Single substitutions in a nanobody designed against a Solirubrobacter 8-oxo-dGTP diphosphatase

The target was an 8-oxo-dGTP diphosphatase from Solirubrobacter. The site comprised the helical and loop segments near its C-terminus, together with the neighbouring strands. Every structure and binding effect described here was predicted by computation, not measured.

Target sequence: MSAIASTRRTLRVARALVESDGCVLLVRRAAWDSLPGQWELPGGKIDRGERVLEGLAREVEEETGLMLADARHVSAREMISPRGNLVREHVYGAGAIGTVTLSDEHDAYAWVEDPFALELTDSAAAAFSLAS

Starting nanobody (VHH) sequence: QVQLVESGGGLVQAGGSLRLSCTASGRTDSIRFMAWFRQAPGKEREFLATVSWRFGSTYYMDSVKGRFTISRDKGKNTVYLQMDSLKPEDTAVYYCTAAVFVGRFEFYWGQGTQVTVSS

Predicted complex (target, then binder):
Amino acid sequence: MSAIASTRRTLRVARALVESDGCVLLVRRAAWDSLPGQWELPGGKIDRGERVLEGLAREVEEETGLMLADARHVSAREMISPRGNLVREHVYGAGAIGTVTLSDEHDAYAWVEDPFALELTDSAAAAFSLAS
Amino acid sequence: QVQLVESGGGLVQAGGSLRLSCTASGRTDSIRFMAWFRQAPGKEREFLATVSWRFGSTYYMDSVKGRFTISRDKGKNTVYLQMDSLKPEDTAVYYCTAAVFVGRFEFYWGQGTQVTVSS
């Protein structure tokens, strides 16, 4: 089987703007990952064959142990990743059920009223200012 | 429930300055963030800068850091974008946005103001 599928395929990414009592959830990227120590919204790549929200819910549960509730689409945008891939990124606002238990992809979490007091990835910073 | 009106756009020579204003009206007591985007002809909208409404923390994209300054006046429900050292590539429609929290985040946009930087 040839992996001749272009690395330029549109990657689908989704991020959750998880809200609770006027705070939003941010997670800090682990030291061994790209952009180490920067804070991001939970979420990630959507697998081939998944619906966007289905993949988002899976990624959020894997990363944080939370189950999304009342998810609603906020925005979508296209961009070129630092690696040169075309990316379609969706942001969903949602509540959550459960308590945070991080996977090893992230080394900290915070519920914050002011996300800009943290060192955000560019993508996370844009998500709080988005409309599509 | 929130209306945003931008002003302050116009024609300016390269190297010049402009100050954009955006005044929010309606149910403004739940505003959490206000931000500026721009859209040049034939390009996607570009996030520029944001300010936390309650705390004043700011974030800038590298493309404008050092040249643009976002600020807010809570008493006037107004966010500003001071644009200095303008370049022809800053030519765009500039949009104000607000993120409002009323049990969930809702996002509002102004209609935009044109900025044209001539060489």

Residues were numbered sequentially along each chain, not by an antibody scheme. Each round made one substitution in the baseline, meaning the best binder design up to that point.

Relative to the baseline, Arg32Asn in CDR1 greatly weakened the predicted association. The arginine had only grazed target Gly22, yet with asparagine the binder could not be placed reliably. So slight a contact did not explain the loss, and arginine was kept.

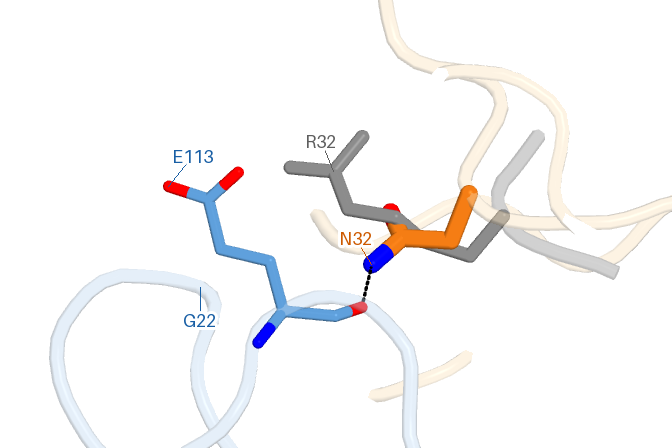
Arg32Asn near target Gly22 and Glu113, with the old side chain in gray, the new one in orange and target residues in blue. In every panel, a dashed line is a polar contact in that particular model; the description keeps to bonds found in a majority of the models.

The Arg54Lys variant, altered in CDR2, was predicted to perform better than the baseline. Both side chains formed a salt bridge with target Glu113, so the contacts did not reveal why lysine was preferred. The substitution was carried forward.

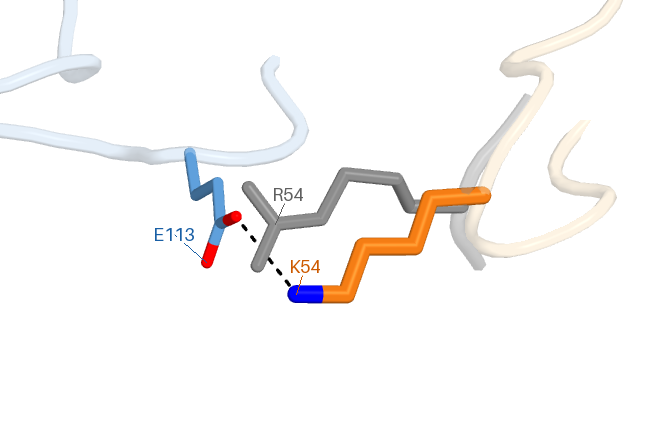
Arg54Lys beside target Glu113.

In the computational screen, Ser52Lys in CDR2 was predicted to weaken binding severely. Serine had hydrogen-bonded to target Asp114, whereas the variant had no dependable binding mode. Although lysine complements aspartate in charge, it was probably too long for a space suited to a short hydrogen-bond donor. Serine was retained.

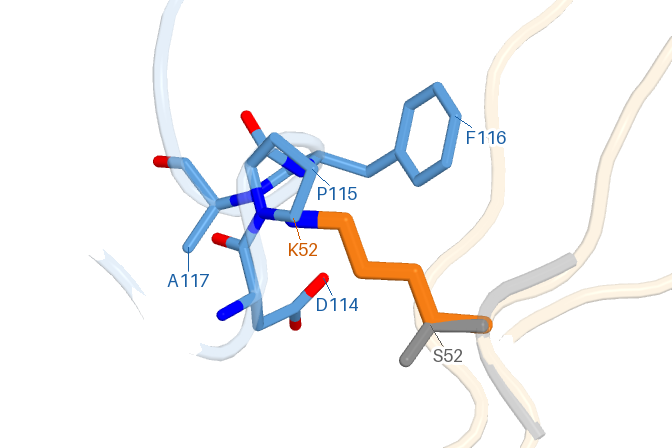
Ser52Lys laid onto the earlier design's pose, with target Asp114, Pro115, Phe116 and Ala117.

For predicted binding, Lys54His was detrimental. Lysine had paired with target Glu113, and the histidine variant could not be positioned with confidence. Histidine is shorter than lysine or arginine and mostly uncharged at neutral pH, which suggested that the position needed both reach and positive charge. Lysine stayed.

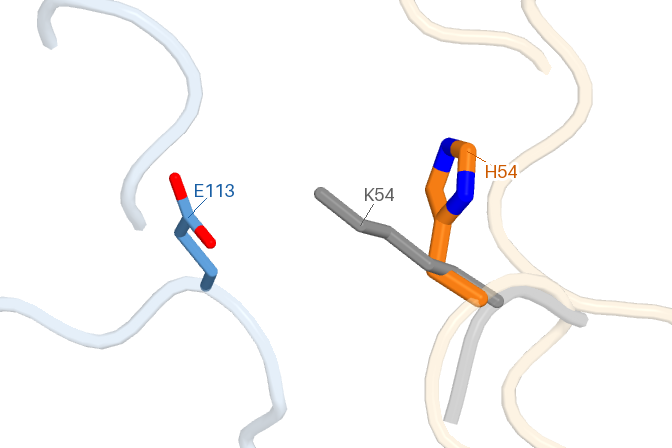
Lys54His beside target Glu113.

Tyr59Asp, in the binder's CDR2, sharply weakened modelled binding and was discarded. Tyrosine had rested against target Phe116, Asp122 and Ala125 and hydrogen-bonded to Asp122, while the variant yielded no reliable complex. Aspartate removed the aromatic surface and would presumably have set one negative charge beside another.

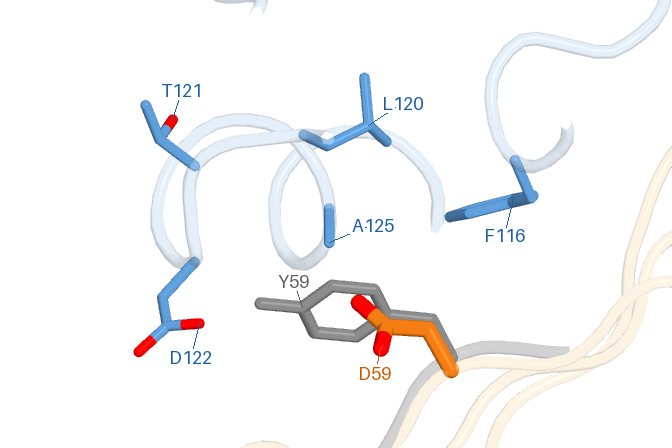
Tyr59Asp laid onto the earlier design's pose, with target Phe116, Asp122 and Ala125 among the residues drawn.

Compared with the baseline, Ser57Ala in CDR2 left the computed association much weaker and was not kept. Serine had donated a hydrogen bond to target Asp114 and lain against Phe116. With alanine, the binder's placement became uncertain. Because the two side chains differ only by a hydroxyl, that hydrogen bond was probably important.

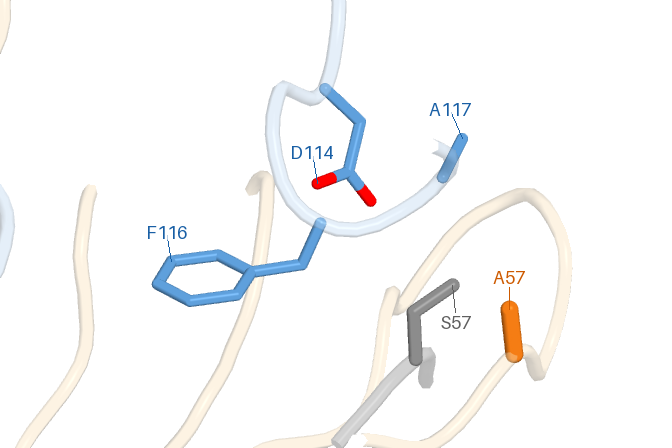
Ser57Ala with target Asp114, Phe116 and Ala117.

Against the target, the CDR3 variant Phe105Trp was predicted to outperform the baseline. Phenylalanine had contacted target Glu19 and Val24, with backbone hydrogen bonds to Glu19 and Arg72. Tryptophan lacked those bonds but lay against target Leu17 and Val24, so its larger ring may have covered these nonpolar strand residues more effectively. A close approach between two negative charges, binder Glu44 and target Glu78, also disappeared in this model. The variant became the baseline.

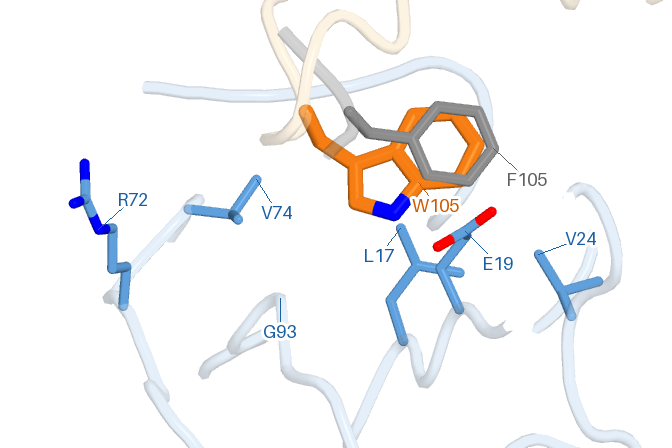
Phe105Trp among target Leu17, Glu19, Val24, Arg72, Val74 and Gly93.

The screen predicted that Arg32Tyr would weaken binding greatly. In the current baseline, the arginine hydrogen-bonded to the backbone of target Gly22 and Glu113, but the tyrosine variant found no convincing orientation. Together with the asparagine result, this suggested a need for arginine's long, flexible reach to backbone carbonyls, although those bonds had been absent from the starting model. Arginine was again kept.

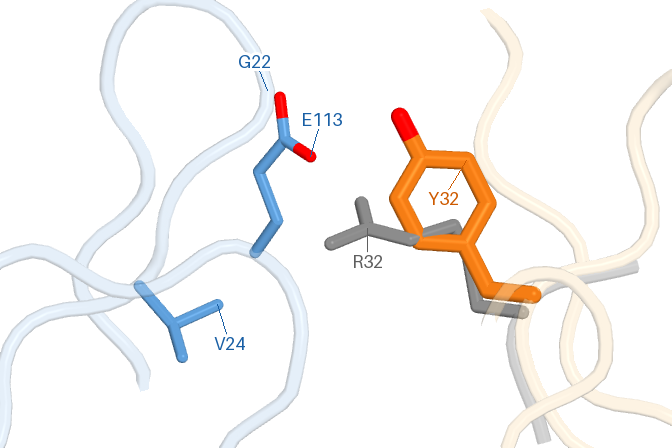
Arg32Tyr near target Gly22, Val24 and Glu113.

For modelled binding, Tyr59Arg was highly detrimental and was rejected. Tyrosine's contacts with target Phe116, Asp122 and Ala125, including the hydrogen bond to Asp122, gave way to a poorly defined complex. Arginine could in principle have paired with that aspartate. Since both charges had now fared badly here, the position seemed to need a flat ring bearing a hydroxyl.

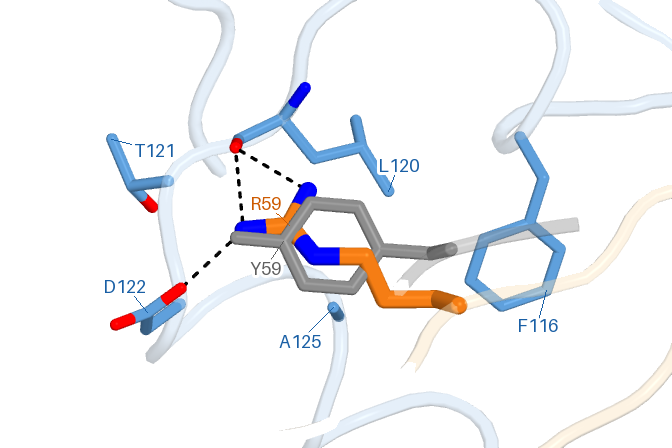
Tyr59Arg with target Phe116, Leu120, Thr121, Asp122 and Ala125.

Phe107Ser, in the binder's CDR3, greatly strengthened predicted binding and was carried forward. Phenylalanine had touched target Val74 and the stretch from Phe128 to Ala131. Serine kept contact only with Leu130, but hydrogen-bonded to its backbone. Nearby, binder Ala99 and Trp105 gained contact with target Leu130, Trp105 left target Val24, and binder Phe37 shifted from target Leu130 to Ala131. Removing the bulky ring may have let the target's C-terminal loop settle against CDR3 while giving its backbone a polar partner.

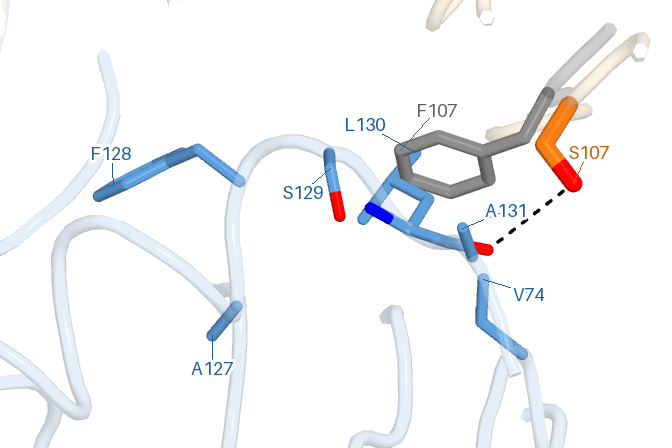
Phe107Ser with target Val74 and Ala127 through Ala131.

Relative to the baseline, Arg104Met in CDR3 did not appreciably alter the predicted association. The binder's arginine had sat near the similarly charged target Arg72, and methionine made a neutral contact with that residue instead. The apparent repulsion had probably cost little, and the substitution was not adopted.

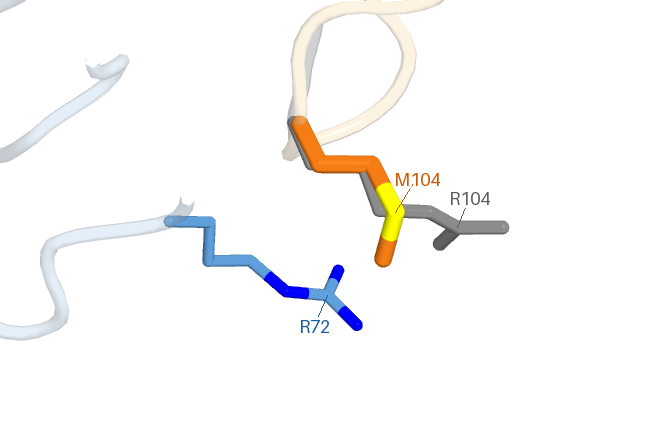
Arg104Met beside target Arg72.

The CDR1 variant Phe33Gln was predicted to perform far worse than the baseline. Phenylalanine had nestled against target Pro115, Phe116 and Phe128, of which glutamine reached only Phe116. Binder Ser52 also lost its hydrogen bond to target Asp114, and a new salt bridge from binder Arg32 to target Glu19 did not compensate. A polar amide appeared ill suited to this hydrophobic patch, and phenylalanine remained.

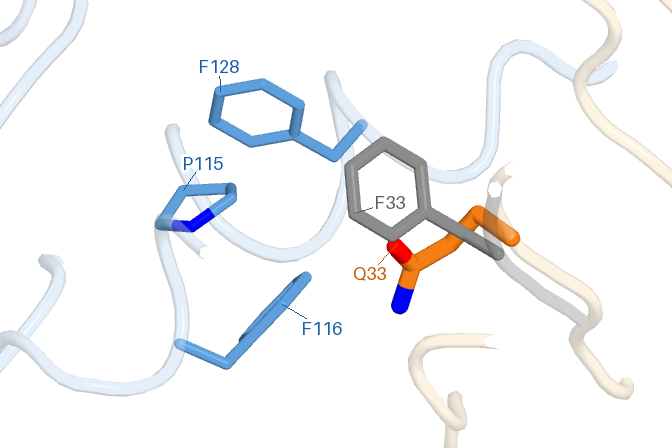
Phe33Gln with target Pro115, Phe116 and Phe128.

In the screen, Ser52Asn was predicted to leave binding about the same. Asparagine preserved the hydrogen bond to target Asp114 and added packing against Asp114 and Phe116, while binder Ser57 lost contact with Phe116. A compact, neutral donor thus seemed sufficient here. The baseline kept serine.

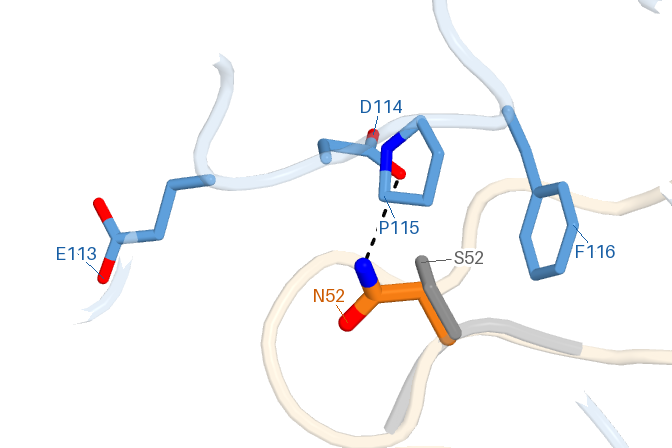
Ser52Asn with target Glu113, Asp114, Pro115 and Phe116.

For computed binding, Ser52Leu was strongly detrimental and was dropped. Leucine could not supply serine's hydrogen bond to target Asp114, and no trustworthy arrangement of the complex emerged. Alongside the lysine and asparagine results, this implied that both small size and hydrogen bonding mattered.

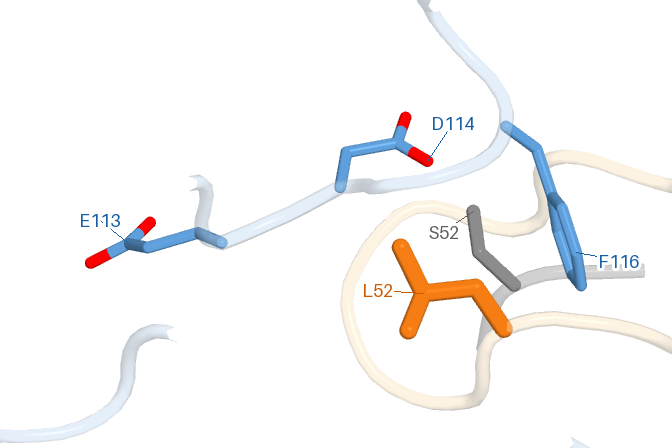
Ser52Leu with target Glu113, Asp114 and Phe116.

Thr97Glu, at the base of the binder's CDR3, severely weakened predicted binding and was not retained. Threonine had only brushed target Ser129 and Ala131. Glutamate pressed against Ser129, and binder Ser107 lost its hydrogen bond to the backbone of target Leu130. The longer, charged side chain may have disturbed the seating of the target's C-terminal loop.

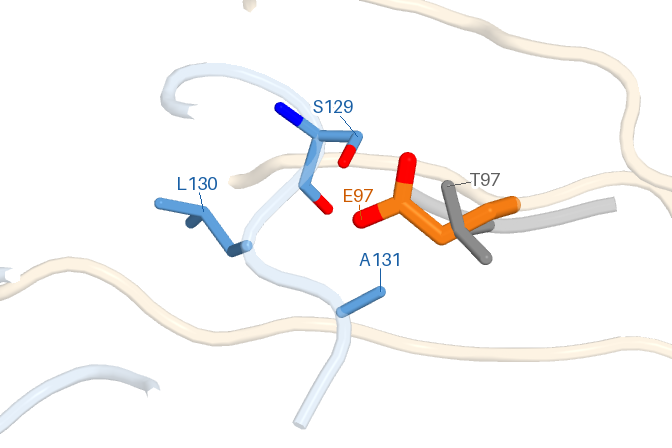
Thr97Glu with target Ser129, Leu130 and Ala131.

The best design overall combined Arg54Lys, Phe105Trp and Phe107Ser. It was predicted to bind far better than the starting nanobody, and its interface was modelled with confidence.

Final sequence: QVQLVESGGGLVQAGGSLRLSCTASGRTDSIRFMAWFRQAPGKEREFLATVSWKFGSTYYMDSVKGRFTISRDKGKNTVYLQMDSLKPEDTAVYYCTAAVFVGRWESYWGQGTQVTVSS

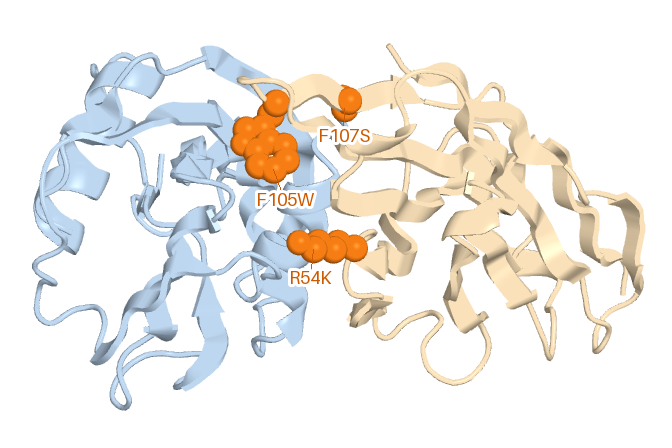
The final complex, with the target in pale blue, the binder in pale orange and the side chains changed by Arg54Lys, Phe105Trp and Phe107Ser as orange spheres.

At the target's acidic Glu113 and Asp114, the predictions favored a long cation at binder position 54, with lysine ahead of arginine and histidine, and compact hydrogen-bond donors at 52 (serine or asparagine) and 57 (serine). Around target Phe116 they favored aromatic binder residues, with Phe33 reaching target Pro115 and Phe128, and Tyr59 hydrogen-bonding to target Asp122. In CDR3 they preferred a large ring at 105, against target Leu17, Val74 and Leu130, and a small polar residue at 107 to meet the Leu130 backbone. The binder's framework aromatics Phe37, Phe47 and Trp109 also covered the target's C-terminal segment but were not varied.

The predictions disfavored asparagine or tyrosine in place of binder Arg32, a polar amide at 33, a long or nonpolar side chain at 52, loss of the hydroxyl at 57, either charge at 59, and glutamate at 97. Removing the like-charge pairing at 104 brought no clear predicted benefit.